# Designing a minibinder against a Paenibacillus BsuPI domain protein

The target is an intracellular proteinase inhibitor BsuPI domain-containing protein from Paenibacillus.

Target sequence: MPKYTHANSANEGTFTPFLITDKEVVLTSVIAMHVSPGNRIILQMEVGWEKPMNWDMGEIEIVLRKDAPDGPVVYWTLESCFVSAHTIVEQVEIGENPVHVYYLSVLSSEHRAIIVGPYLLKCTVME

Starting binder sequence: MLSLKELIEKAKKLQSPFPDEAIDELEELYEKGKLTEEEVKERIIEVFKLYEEFLKKKFEKGKRYGNKEELDDKIIEIMEQLMKEIFQ

Co-folded model of the target and the binder:
Amino acid sequence: MPKYTHANSANEGTFTPFLITDKEVVLTSVIAMHVSPGNRIILQMEVGWEKPMNWDMGEIEIVLRKDAPDGPVVYWTLESCFVSAHTIVEQVEIGENPVHVYYLSVLSSEHRAIIVGPYLLKCTVME
Amino acid sequence: MLSLKELIEKAKKLQSPFPDEAIDELEELYEKGKLTEEEVKERIIEVFKLYEEFLKKKFEKGKRYGNKEELDDKIIEIMEQLMKEIFQ
């Protein structure tokens, strides 16, 4: 049963789409509160992105970091697309402290991704 | 020798967004008369080579983040077999 939830998002059209590079960019963060040790924390991540016109395949790394924007990586994936994608991924963490912060970051080492939105990071603390 | 339709069916066996969507566009161009059958086959090979390179990169980078060997070696074997069939 969920006992706490927090989400941050940006809808398409609320920011200027931007090319991401090999330098990691934090899109957003969430705070998981009311955590008891052993609680499951469900992290839902969504990233709307597209392939730049000068590439034949889009490529994006999606990173979830714990407690600091440069904290330990607790989830990583590499995804591809032909034109664009709404990438939806999920991670389950186990609570250790009463509060945890999670940061959703993206990068593309060969500059093969433009962030267009929507993007979302949502945490749900389960008993 | 596989027909173009049979090749497309085998190529979509991976059920991956990038290869599948790229092949859909190639099939559309063929049906519009903008590509020959030989050109479609050549471009399917290019799509698989790109996707294979992507999967290898994903596997190697995933190791650094504690990913167990979840990259399915079976997928790479299937892609290698399909490319072999195309070159015949």

All structures and outcomes here are computed predictions, unverified by measurement.

## 1. F18L

If F18L is introduced into the starting binder, our first reference, predicted binding stays about the same. On binder helix 2, F18 rests against target M57, C81 and F82, and leucine reaches the same residues. This hydrophobic patch apparently does not require an aromatic partner. The reference is unchanged.

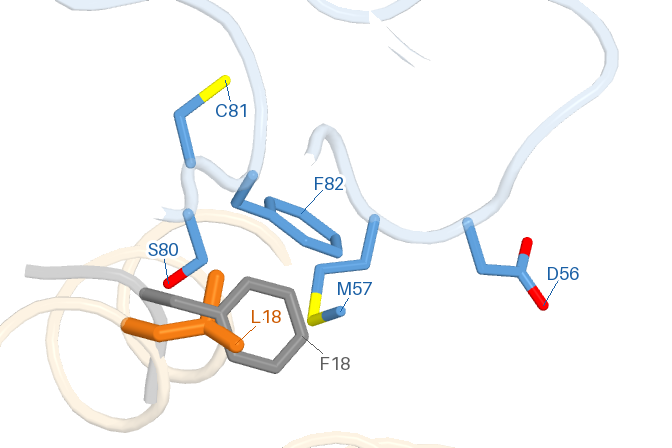
F18L beside target M57, C81 and F82, with the old side chain gray, the new one orange and target residues blue. Here and below, any dashes link polar atoms that lie close in one sampled model; the description keeps to bonds found in a majority of the models.

## 2. F18L + L50Y + F54W

This candidate is predicted to bind more weakly than the reference. On binder helix 3, position 50 moves from target D56 to M57 and R112, while W54 keeps target E59 and L78 to S80 but loses M57. Binder L18 now has no lasting contact. The larger rings may disturb the fit, although no single change can be blamed. None is kept.

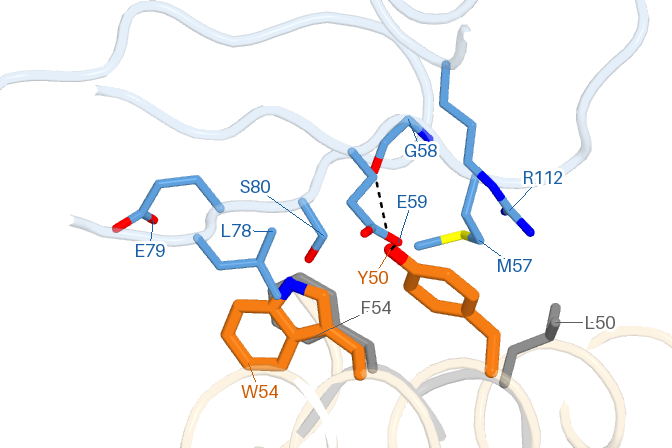
F54W and L50Y near target M57, E59, L78 and R112.

## 3. E21I

For E21I, modelled binding moves in neither direction. Binder E21, on helix 2, lies against target F82, whereas isoleucine only grazes target V83. Target F82 also loses binder E25 and gains binder V47. A hydrophobic side chain here seems merely to rearrange the contacts, and the reference stands.

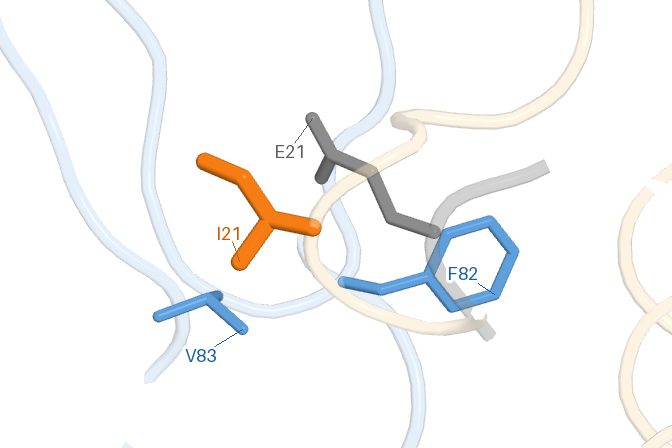
E21I beside target F82 and V83.

## 4. K58I

The predicted binding outlook for K58I is strongly negative. Binder K58, on helix 3, leans on target L78, hydrogen bonds to its backbone and forms a salt bridge with target E79. The candidate cannot be placed reliably on the target, so its contacts are unknown. Either the loss of lysine's amino group or the branched shape of isoleucine could be responsible. We keep the reference.

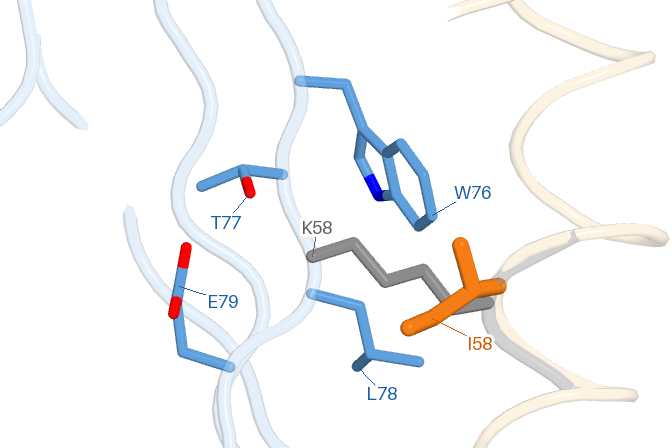
K58I beside target W76, T77, L78 and E79.

## 5. L50R + K57H + K61F

Together these changes are expected to make the binder hold the target less well. Binder R50 gains salt bridges to target D56 and E110, but sits near the positive target R112. Further along helix 3, replacing binder K57 and K61 removes their salt bridges to target E59, E110 and E61, though F61 still meets target W76. These losses at an acidic patch plausibly outweigh the gains, and the set is dropped.

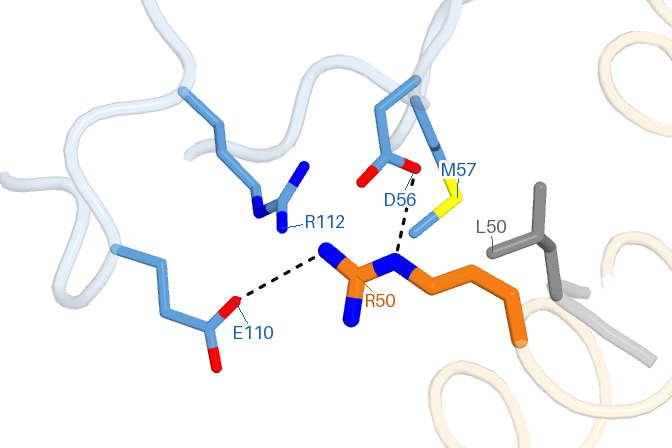
L50R among target D56, M57, E110 and R112.

## 6. G62M

With G62M in the binder, computed binding remains much as it was. This helix 3 glycine scarcely reaches target W76, and methionine settles against it. An added contact need not bring an advantage, so G62 stays.

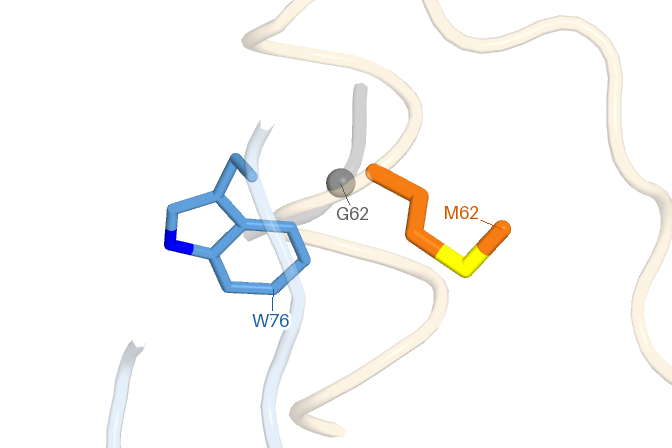
G62M beside target W76.

## 7. F54Y + K57Y + Y65N

This candidate is modelled as a far weaker binder than the reference. Binder F54 ordinarily covers target M57, E59 and L78 to S80, binder K57 pairs with target E59 and E110, and binder Y65 rests on target V73 and W76. No dependable bound arrangement emerges after the changes. Disturbing so much of helix 3 may be too costly, but the effects cannot be separated. All are discarded.

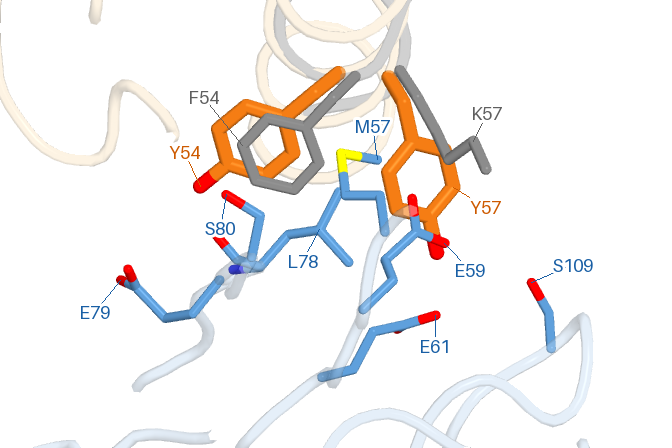
F54Y and K57Y, overlaid on the reference pose, near target M57, E59, E61 and L78.

## 8. K58V

For K58V, predicted binding goes sharply downward. Valine still touches target L78, but loses the hydrogen bond to its backbone and the salt bridge to target E79. Binder E21 and K57 also slip off target F82 and L78, respectively. Like isoleucine, valine branches at the beta carbon, which is awkward in a helix, so shape and lost polar contacts both remain possible explanations. The reference holds.

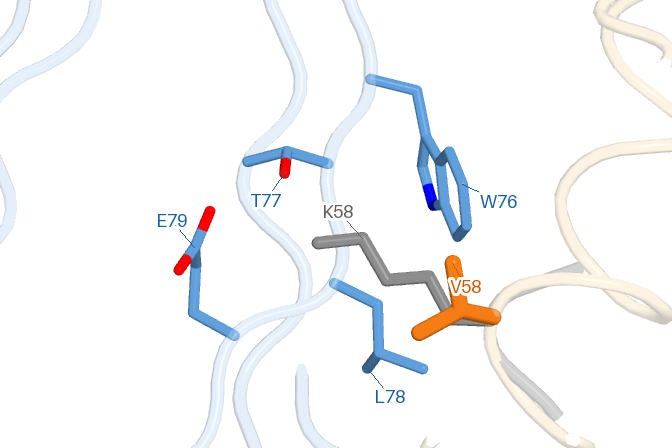
K58V beside target W76, T77, L78 and E79.

## 9. A22M + K57F + K61Y

The computed outlook for this combination is much poorer binding. In the reference, the small binder A22 sits against target F82, while binder K57 and K61 face the target's glutamates. The candidate has no trustworthy placement. Replacing both lysines is a suspect, as in candidate 5, and methionine might also crowd target F82. Nothing is carried forward.

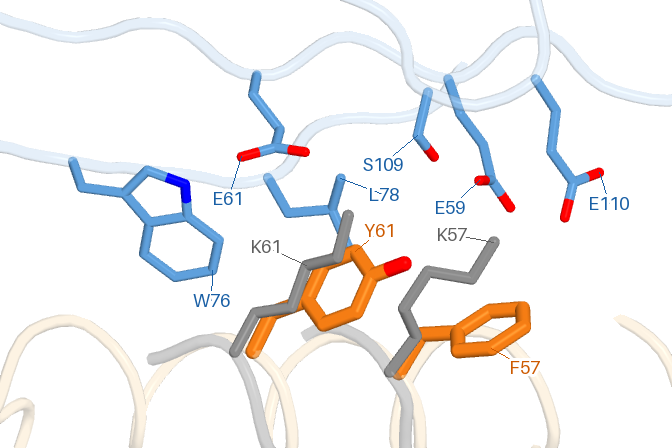
K57F and K61Y near target E59, E61, W76 and E110.

## 10. E21Q

E21Q is predicted to make the design bind better. Glutamine keeps the packing against target F82, extends it to V83, and hydrogen bonds to the target backbone at F82, V83 and S84. Nearby, binder P17 gains target C81 and binder F18 gains target S80.

Glutamine has about the reach of glutamate, but its neutral amide can donate hydrogen bonds as well as accept them, which probably suits this stretch of exposed backbone. This candidate becomes the reference.

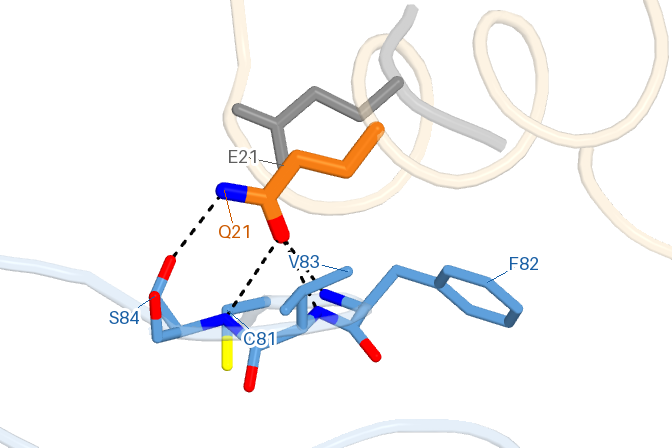
E21Q beside target C81, F82, V83 and S84.

## 11. P17L + P19V + K58A

If these changes are added, modelled binding improves. On binder helix 2, position 17 shifts from target C81 to A85, and position 19 remains without a stable contact. Binder A58 still touches target L78 but gives up lysine's hydrogen bond and salt bridge.

Those polar contacts are therefore dispensable in this setting, which points toward branching as the trouble with isoleucine and valine. Alanine favors helices, and removing prolines may steady helix 2, but no change is tested alone. All three enter the reference.

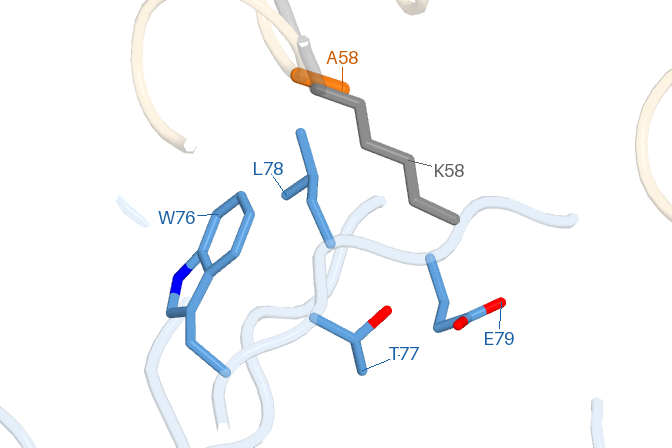
K58A beside target W76, T77, L78 and E79.

## 12. L17R + L50S + F54L

This candidate is expected to be a much weaker binder than the reference. Binder R17 only brushes target E79, S80 and A85, where leucine sat against A85. Position 50 stays marginal, and binder L54 loses target E79. Binder K57 also stops packing against target E59, and binder K61 loses a hydrogen bond to target S109. The interface seems to loosen in several places, and the set is rejected.

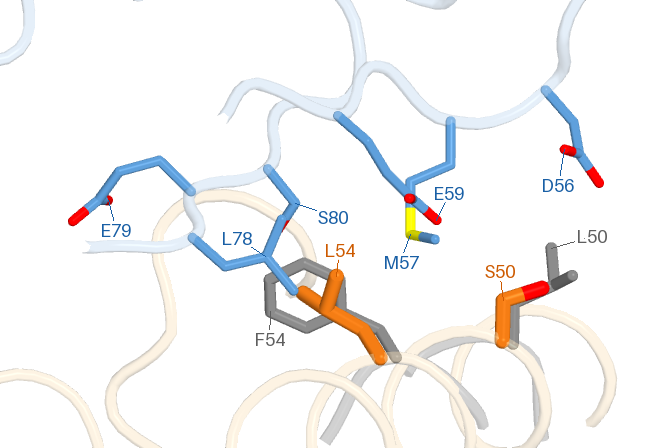
F54L and L50S near target D56, M57, E59, L78 and E79.

## 13. E25V + L50M + E80Q

Here the direction of predicted binding is upward. Binder V25 meets target F82 as glutamate did, binder M50 still only skims target D56 and M57, and binder Q80, on helix 4, makes no lasting contact.

The gains appear elsewhere: binder R43 and V47 now lie against target W55, and binder E46 hydrogen bonds to it. Removing negative charges may also help near an acidic surface, but the contacts do not reveal which change matters. This candidate is the new reference.

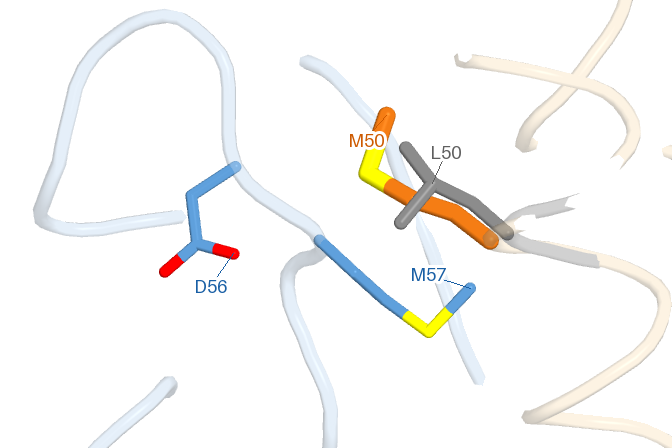
L50M beside target D56 and M57.

## 14. Q21N

The modelled binding outlook for Q21N is strongly negative. Asparagine carries the same amide on a chain one carbon shorter. It loses the backbone hydrogen bonds and hardly reaches target F82 and S84. Binder L17 also leaves target A85, and binder L26 and R43 leave target W55. Reach appears to matter along with the functional group, so Q21 stays.

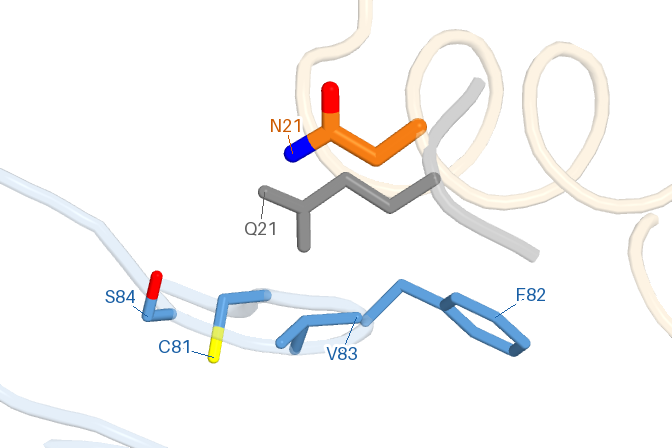
Q21N beside target C81, F82, V83 and S84.

## 15. V25Y + R43Y + K57H

These changes make little difference to predicted binding. Binder Y25 keeps target F82, and binder H57 keeps target L78 without lysine's salt bridges. Binder positions 26, 43, 46 and 47 let go of target W55, while binder L17 and M50 gain target C81 and M57, respectively. Those gains, with relief of the repulsion between binder K57 and target R112, may offset the losses. The reference is retained.

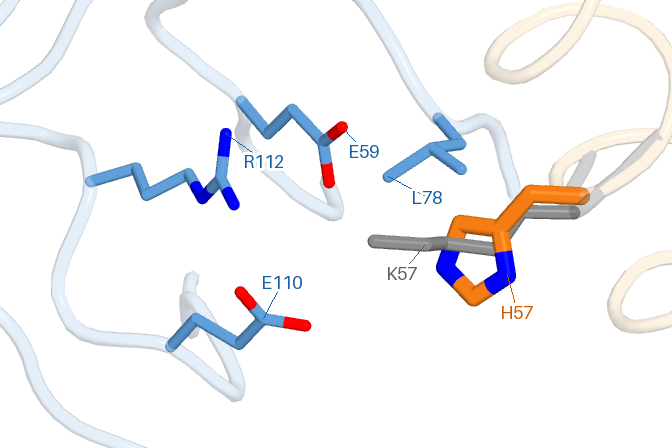
K57H among target E59, L78, E110 and R112.

## 16. F18M + Y51K + F54I

If this set is introduced, binding is expected to stay about level. Binder M18 keeps all of phenylalanine's partners, and position 51 loses only faint contacts. Binder I54 holds target M57, E59 and L78 but releases E79 and S80. New packing by binder M50 and E53 against target M57 may compensate. The changes are not adopted.

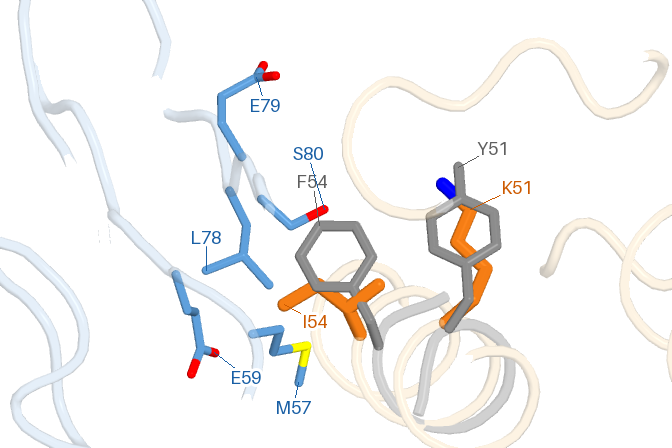
F54I and Y51K near target M57, E59, L78, E79 and S80.

## 17. M50Y + F54R + Y65F

This candidate is computed to bind far more weakly than the reference. Binder Y50 hydrogen bonds to target D56 and R112, binder R54 forms salt bridges with target E59 and E110, and binder F65 adds target V63. However, R54 abandons target L78 to S80 and approaches the positive R112, while several contacts with target W55 disappear. The new polar contacts seem unable to replace the lost packing, and the reference stands.

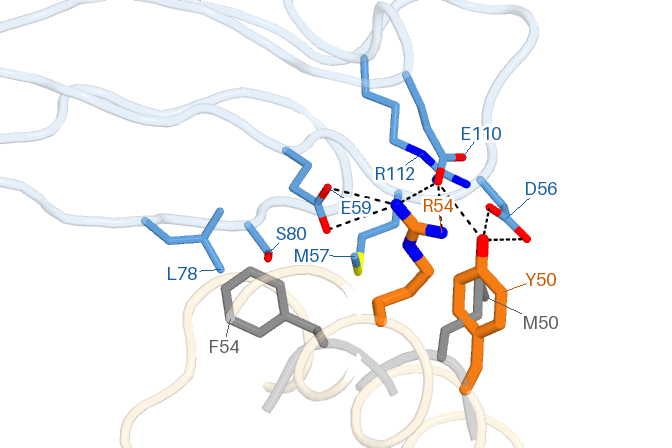
F54R and M50Y among target D56, M57, E59, E110 and R112.

## What the target wants from a binder

The best design is candidate 13, which carries P17L + P19V + E21Q + E25V + L50M + K58A + E80Q. It is predicted to bind far better than the starting binder, with a confidently modelled interface.

Final binder sequence: MLSLKELIEKAKKLQSLFVDQAIDVLEELYEKGKLTEEEVKERIIEVFKMYEEFLKKAFEKGKRYGNKEELDDKIIEIMQQLMKEIFQ

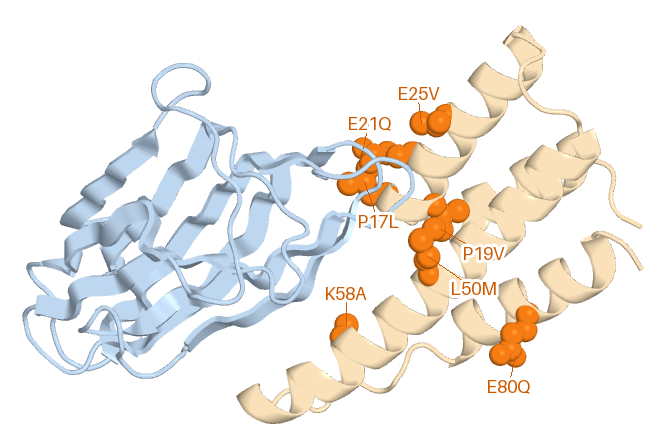
The final complex, with the target pale blue, the binder pale orange and side chains that differ from the start as orange spheres.

On binder helix 2, the predictions favor glutamine at 21, whose amide reaches the target backbone from F82 to S84. This is the only gain traced to a single change. Around it they favor nonpolar packing, with binder L17 on target A85 and binder F18, A22 and V25 on target F82. Position 18 tolerates leucine and, in combination, methionine.

On binder helix 3, they favor a hydrophobic residue at 54 over target M57 and L78. Phenylalanine serves and isoleucine is tolerated in one combination, while sets containing tryptophan, tyrosine, leucine or arginine there fare worse. Position 58 accommodates alanine or lysine. Binder K57 and K61 complement the target's glutamates, although K57 can be replaced in some company. At one end, the ring of binder Y65 covers target V73 and W76. At the other, binder R43, E46 and V47 join L26 around target W55, a patch that seems helpful but not essential.

The predictions argue against shortening binder Q21, placing valine or isoleucine at 58, replacing K57 and K61 together, or trading the central hydrophobic packing for extra charged contacts.